User: A tryptophan flanked by phenylalanines and histidines marks this site on a DinB-like domain-containing protein from Paenibacillus.

Target: MYTKQEKLEAYAEWITFAQSLMDLPEEKWTGPIAEGKWSPRDIVSHIMLWDKYFLENAVCPMAEHRPMTLKNQDFNEFNRDAAAYGLTQSKEALISQTVDARQQLLEVLQNIPEAEYAYKYEDTLSVDEYLLDFYEHDRHHMAQIKGYITATA

Starting minibinder: MSEIVRIAREVQEEEGAERAYVVKFDDDPRYNVVAVPPGGGQPVVFMFSEDLELLDELDSEDNVFFFLFHLKLFRSRARVIRLDEDGPREV

Folding the sequences together gives this model.
């Protein structure tokens, strides 16, 4: 059983990892991690924009005990738009944005009492389910980028 | 039995899938066919138009992750038909 603090520390690992990418040369930042795959820039933009979406539409509503505004959307389109957004941003700006988005999530989650982490809001989603799924999603992408950095060092 | 169920069975056979599902969200005219490989491997999702033409294939781990996450969220607003060795049944 993991405590609230342990869960939030794990969820915060993305911040440290994203900041470490500041030292990545531009060629690697924008290069695909494998043929036909996203670049680190695409991945950072992707995580940042989903973080903002879930902050607004799930996590803030949970903390405020108001209805979530999640919707069934075109995931391919969302992810394509996230990569397109990343193309408009410098590395420094994009890293700042993903750090800021995750920090806001952590601040709101810290205000949710530990006893509510297992509570299933609207019989749909709990904080525990959210953190587990998106922690594993973060780890998946961090492993992709780490492998790419190692393979091209 | 709807025509999408017949298409889903064909997908199941071509993919060698242990199970397949037809997923229809209430407010979306599209159909989704989920092919589940034997042994609990990564599913593949095929998206069909209302007219049953293949629109897209979600074969990246990330797009399948978001599809399955959203299916959990909107389960009560979806019809799901399961296909396995015992034939189709709504679940």
């Amino acid at each position: 059983m993991y405590t609230k603090q342990e869960k939030l520390e794990a969820y915060a690992e993305w911040i440290t990892f994203a900041q470490s990418l500041m030292d990545l040369p531009e060629e690697k930042w924008t290069g695909p991690i494998a043929e036909g795959k996203w670049s680190p820039r695409d991945i950072v933009s992707h995580i940042m924009l989903w973080d903002k979406y879930f902050l607004e539409n799930a996590v803030c509503p949970m903390a405020e005990h108001r209805p979530m505004t999640l919707k069934n959307q075109d995931f391919n389109e969302f992810n394509r738009d996230a990569a397109a957004y990343g193309l408009t941003q410098s590395k420094e700006a994009l890293i700042s944005q993903t750090v800021d988005a995750r920090q806001q999530l952590l601040e709101v989650l810290q205000n949710i009492p530990e006893a509510e982490y297992a509570y299933k809001y609207e019989d749909t989603l709990s904080v525990d389910e959210y953190l587990l799924d998106f922690y594993e999603h973060d780890r998946h992408h961090m492993a992709q980028i780490k492998g790419y950095i190692t393979a091209t060092a | 039995m709807s025509e999408i169920v017949r298409i889903a069975r064909e997908v199941q056979e071509e993919e060698g899938a242990e199970r397949a599902y037809v997923v229809k969200f209430d407010d979306d005219p599209r159909y989704n066919v989920v092919a589940v490989p034997p042994g609990g491997g990564q599913p593949v999702v095929f998206m069909f138009s209302e007219d049953l033409e293949l629109l897209d294939e979600l074969d990246s781990e990330d797009n399948v992750f978001f599809f399955l996450f959203h299916l959990k969220l909107f389960r009560s607003r979806a019809r799901v038909i399961r296909l396995d060795e015992d034939g189709p049944r709504e679940v």

How do they meet?

Model: The binder's second helix lies against that residue, Trp50, and the target's Phe54, Phe75, Phe134 and His137. All structures and outcomes here come from a prediction model, and real binding may differ.

User: Is the mutant with D28Y, F65N, F66Y and F67Y a weaker or stronger partner?

Model: Far weaker, the model predicts. Three helix phenylalanines that cover the target's Trp50, Phe75 and Phe134 change along with a loop aspartate. No reliable pose emerges, and no single replacement can be blamed. The start remains the current lead.

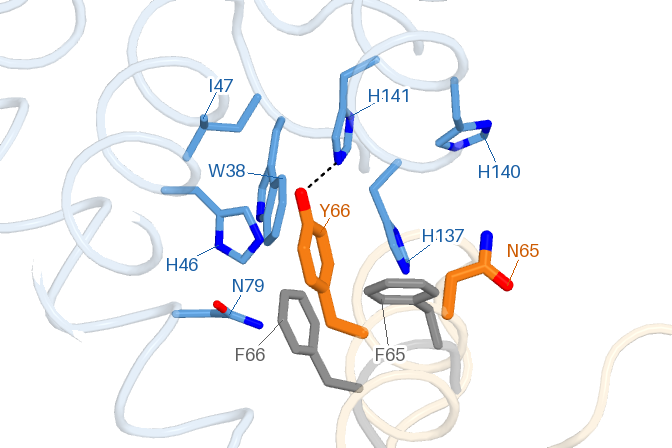
F66Y and F65N near target Trp38, His46 and His137, with old side chains gray, new ones orange and target residues blue. In every panel, a dashed line is a polar contact in that particular model; the text goes by what most predictions agree on, which may be fewer bonds.

User: Is the N63I mutant a stronger binder?

Model: No, its predicted binding is similar. This helix position trades hydrogen bonds to target Asn76 and Asn79 for packing against Phe75 and Asn76, perhaps an even exchange.

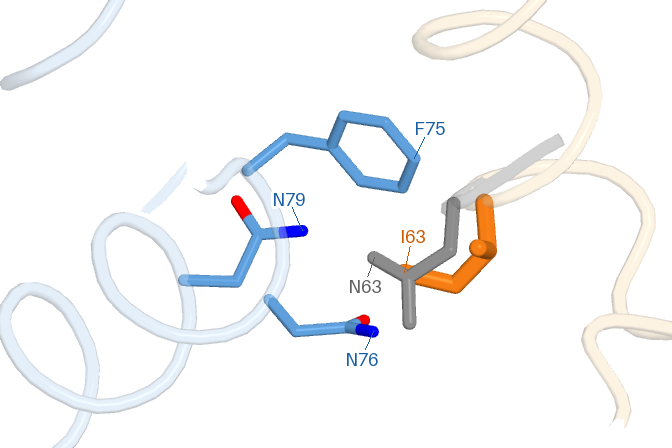
N63I beside target Phe75, Asn76 and Asn79.

User: Do F25Y, L58G, F66D and L73Y together compromise recognition?

Model: Yes, predicted recognition suffers. The strand replacements at 25 and 58 change little locally, while binder Tyr73 shifts toward target Phe54. Binder Asp66 bonds to target Asn79 but keeps only Phe75 of its aromatic partners. A charge there may be costly, though it isn't tested alone.

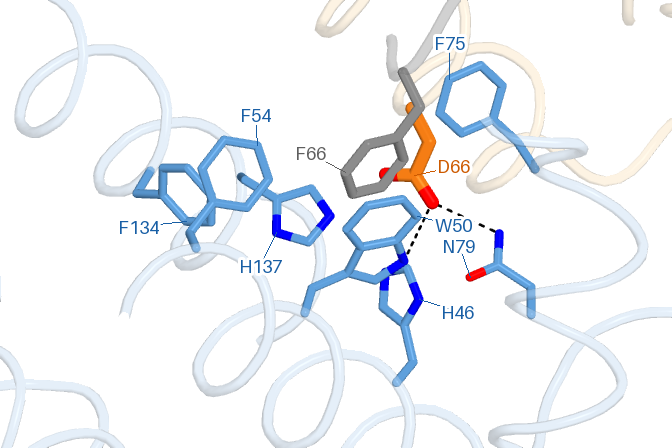
F66D among target Trp50, Phe75 and Asn79.

User: Does F69H make a weaker or stronger partner?

Model: Weaker, by prediction. The helix histidine still meets target Phe54 and Phe134 and adds a hydrogen bond to Asp133, but loses Leu125. This greasy patch probably prefers a nonpolar ring.

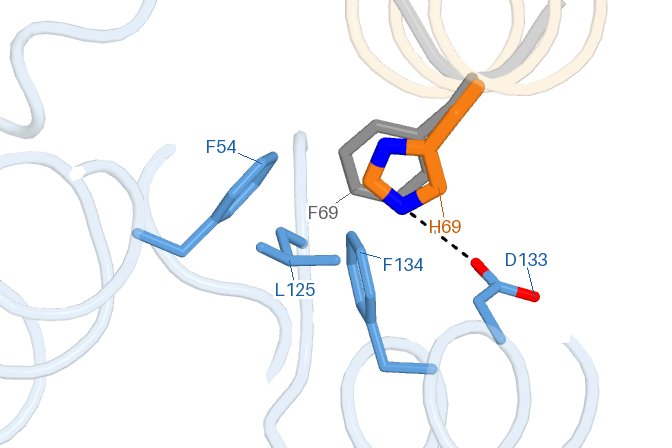
F69H with target Phe54, Leu125, Asp133 and Phe134.

User: Is the F69E mutant a stronger binder?

Model: No, it's predicted to be far weaker. Glutamate also loses target Leu125, and brings a negative charge close to Asp133. Repulsion plausibly adds to the cost of removing the ring.

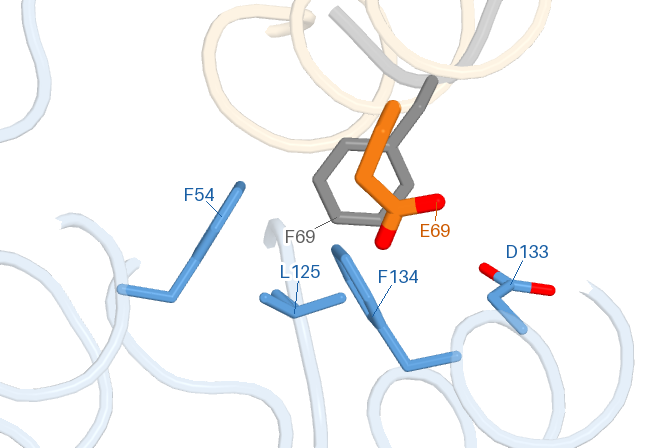
F69E with target Phe54, Asp133 and Phe134.

User: Does F74S compromise recognition?

Model: No, modelled recognition holds. Phenylalanine at this end of the helix rests on the target's Leu70, Lys71 and Asn72, whereas serine only grazes Leu70. That packing seems dispensable here, or is offset by new contacts with target Asn72 and Phe75.

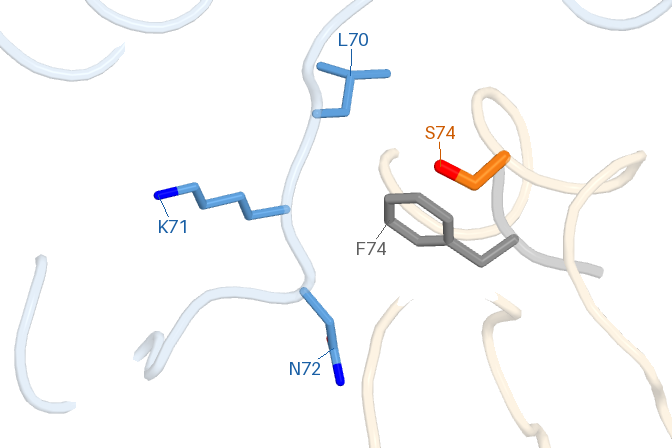
F74S beside target Leu70, Lys71 and Asn72.

User: Is the F66V mutant weaker or stronger?

Model: Weaker, the prediction suggests. Valine keeps target Trp50 and Phe75 but loses His46, Phe134 and His137, and binder Asp62 loses hydrogen bonds to those histidines. Valine may be too short, with no polar group to compensate.

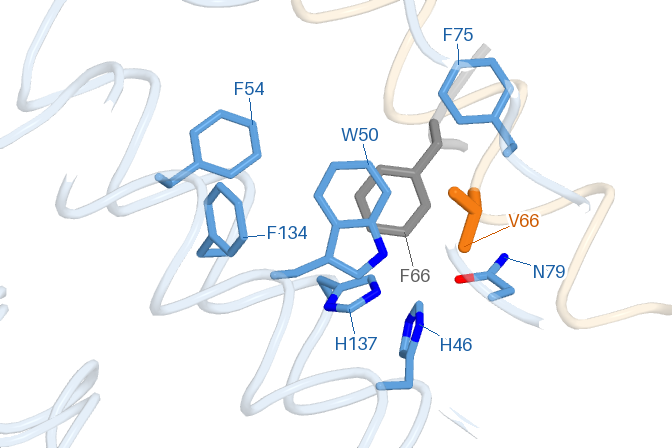
F66V among target His46, Trp50, Phe75 and His137.

User: Is the F65M mutant a stronger binder?

Model: No, it's expected to be weaker. This helix position keeps target His137 but slides from Asp133 and Phe134 toward His140. A flat ring may cover that surface better than a flexible chain.

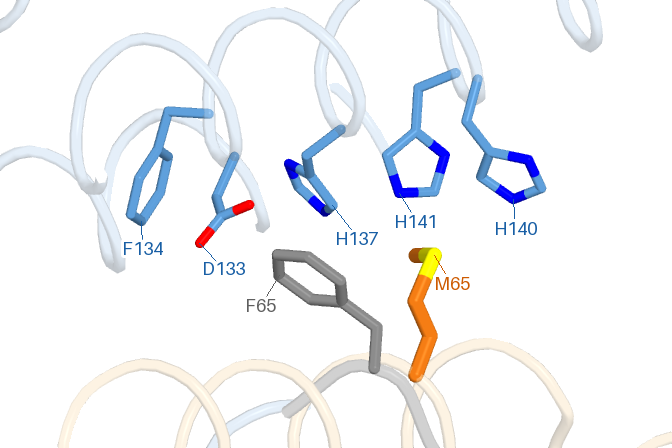
F65M near target Asp133, Phe134, His137 and His140.

User: Does N63S compromise recognition?

Model: No, predicted recognition improves, and this mutant becomes the current lead. Serine keeps the hydrogen bonds to target Asn76 and Asn79 while settling against Phe75. A smaller polar side chain seems to fit better.

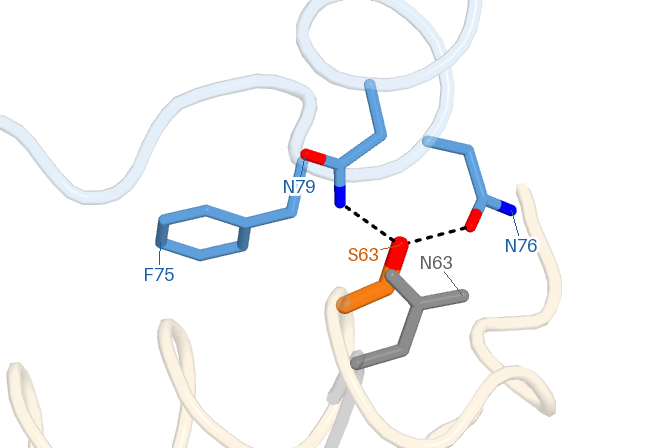
N63S beside target Phe75, Asn76 and Asn79.

User: Does S63T then make a weaker or stronger partner?

Model: Neither, in the model. Threonine lies against target Phe75 and Asn76 without serine's hydrogen bonds. As with isoleucine, packing may make up the difference. The current lead keeps serine.

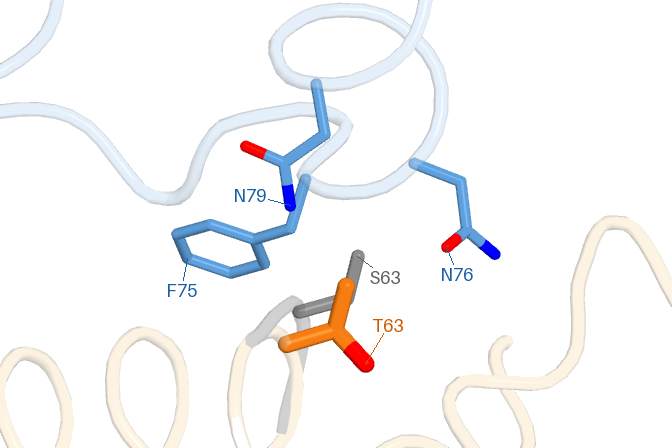
S63T beside target Phe75, Asn76 and Asn79.

User: Is the F66Q mutant a stronger binder?

Model: Yes, it's predicted to be far stronger, and becomes the current lead. Glutamine gives up several aromatic partners but keeps target Trp50 and Phe75 and hydrogen bonds to Asn79. It may suit this partly polar spot by reaching farther than valine without aspartate's charge. The contacts alone don't explain so large a gain.

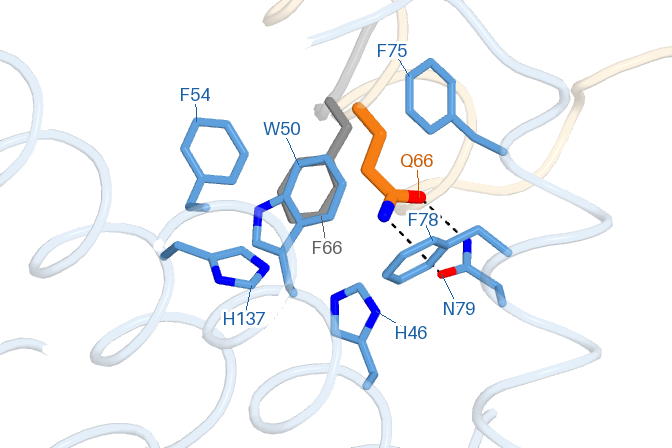
F66Q among target Trp50, Phe75 and Asn79.

User: Do E57T, D62V, H70A and L73S together compromise recognition?

Model: Yes, modelled recognition declines. Binder Val62 cannot keep aspartate's hydrogen bond to target His141, binder Ala70 lets go of the target loop around Asn72, and binder Ser73 loses packing against target Leu125. The strand replacement at 57 preserves its backbone bond to target Asn76. Any of the losses could be responsible.

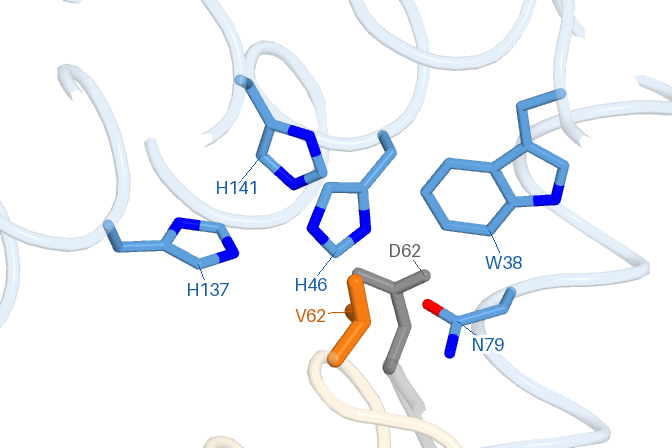
D62V near target Trp38, His46 and His141.

User: Is the F74I mutant a weaker or stronger partner?

Model: Weaker, the model suggests. Isoleucine keeps target Leu70 and exchanges Thr124 for Lys71. Since serine is tolerated in an earlier background, losing the ring is an incomplete explanation. Isoleucine's branching near the backbone may sit poorly in this helix.

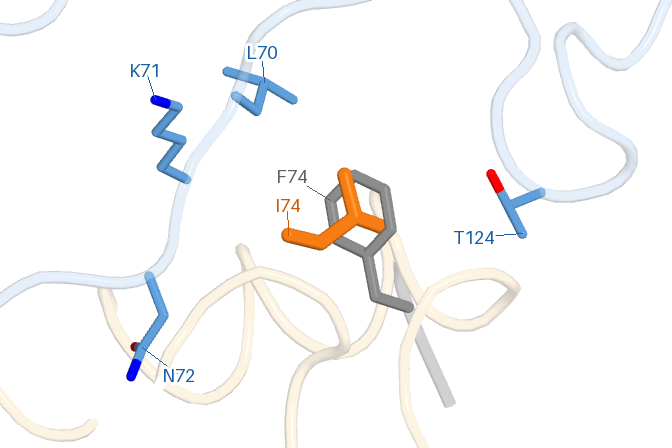
F74I beside target Leu70, Lys71 and Thr124.

User: Is the S63D mutant a stronger binder?

Model: No, its computed binding is far weaker. Aspartate loses the hydrogen bond to target Asn76 and only brushes Phe75, and the whole binder shifts. Several neutral residues fit here, so the charge is the likely problem.

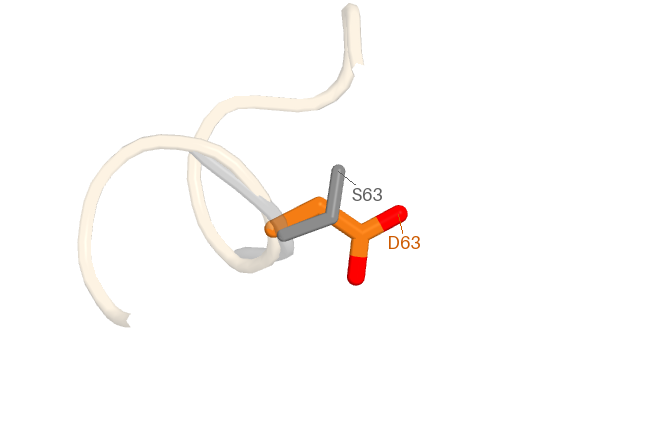
S63D, with the old binder laid onto the new pose.

User: Does L73A compromise recognition?

Model: No, predicted recognition is about the same. Alanine still touches target Leu125, though it loses packing with Thr124, so bulk seems unnecessary at this helix position. The current lead is unchanged.

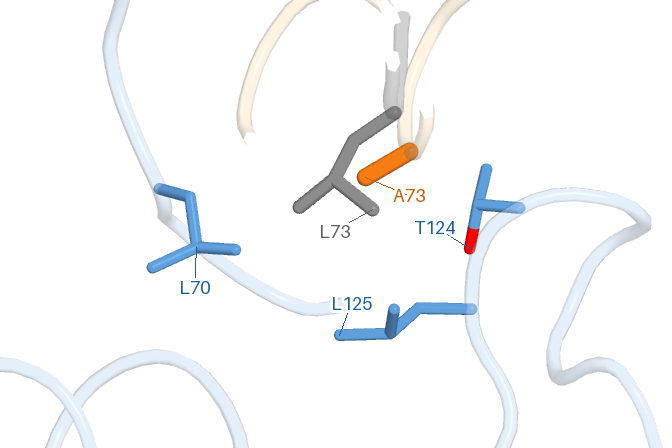
L73A near target Leu70, Thr124 and Leu125.

User: Do L58P, E61A, F65M and F74M make a weaker or stronger partner?

Model: Weaker, by prediction. Binder Pro58 draws away from target Asn76 and may distort its strand, while binder Ala61 loses the hydrogen bond to target His140. The methionines at 65 and 74 keep contact with target His137 and Leu70 respectively. F65M is unfavorable alone in the starting design, but its share here is unknown.

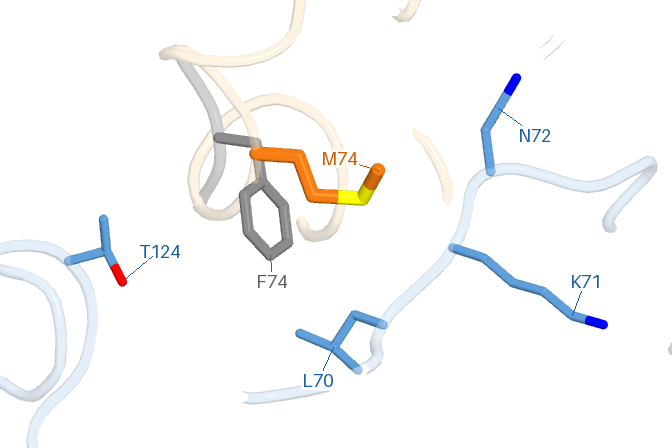
F74M beside target Leu70, Lys71 and Thr124.

User: Is the mutant with D56V, E57I, L73A and F74M a stronger binder?

Model: Yes, stronger in the model, and it becomes the current lead. On the binder strand, Val56 gives up a hydrogen bond to target Asn76 but touches Asp74 without a like charge, and binder Ile57 keeps its backbone bond to target Asn76. Binder Ala73 makes a backbone bond to target Thr124, and binder Met74 rests on target Leu70 and Lys71. Relief of repulsion is plausible, but no mutant isolates it.

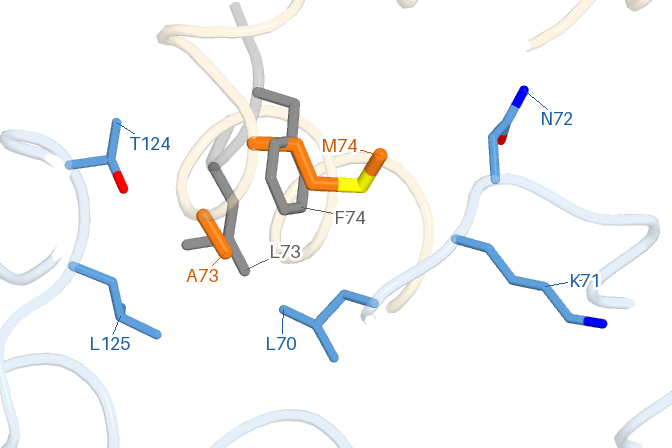
L73A and F74M near target Leu70, Lys71, Thr124 and Leu125.

User: Do Y21E, N32S, L52H and H70T together compromise recognition?

Model: Yes, predicted recognition worsens. Binder His70 nestles among target Trp50, Tyr53, Phe54 and Phe75 and hydrogen bonds to Tyr53, whereas threonine only skims the surface. Binder Ser32, on a strand, loses a hydrogen bond to target Asn72. Positions 21 and 52 make no lasting target contact, so the other two are likelier causes, though effects on the fold are possible.

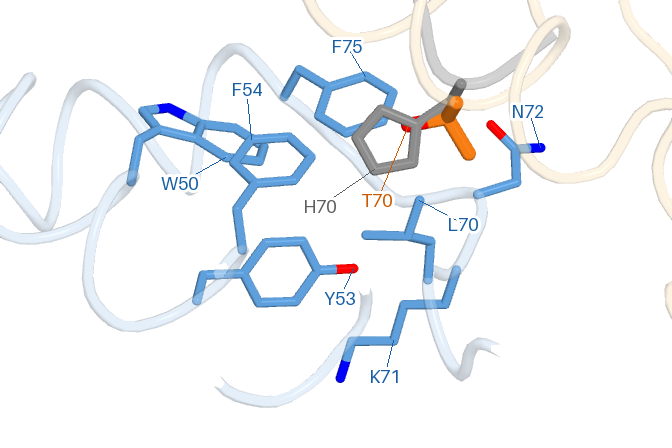
H70T among target Trp50, Tyr53, Phe54 and Phe75.

User: Which design comes out best overall?

Model: The one carrying D56V, E57I, N63S, F66Q, L73A and F74M. It's predicted to bind far better than the start, with a confidently modelled interface.

Final minibinder: MSEIVRIAREVQEEEGAERAYVVKFDDDPRYNVVAVPPGGGQPVVFMFSEDLELLVILDSEDSVFQFLFHLKAMRSRARVIRLDEDGPREV

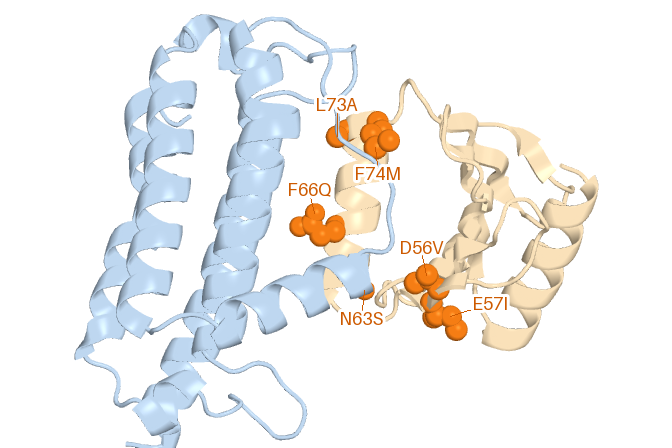
The final complex, with the target pale blue, the binder pale orange and side chains that differ from the start as orange spheres.

User: What does this target want from a binder?

Model: The predictions favor a helix that combines aromatic packing with neutral polar side chains. Binder Phe65 and Phe69 cover the patch around target Phe134, and both prefer their rings to the alternatives tried. Glutamine at 66, against target Trp50 and Phe75, gives the largest gain, and a small neutral residue such as serine suits 63, beside target Asn76.

They also favor keeping binder Asp62 by the target's histidines and binder His70 by its aromatic cluster, with an uncharged residue at 56, though that evidence comes only from combined replacements. Positions 73 and 74 can each be small. The things to avoid are negative charge at 63, 69 and probably 66, valine at 66, and isoleucine at 74.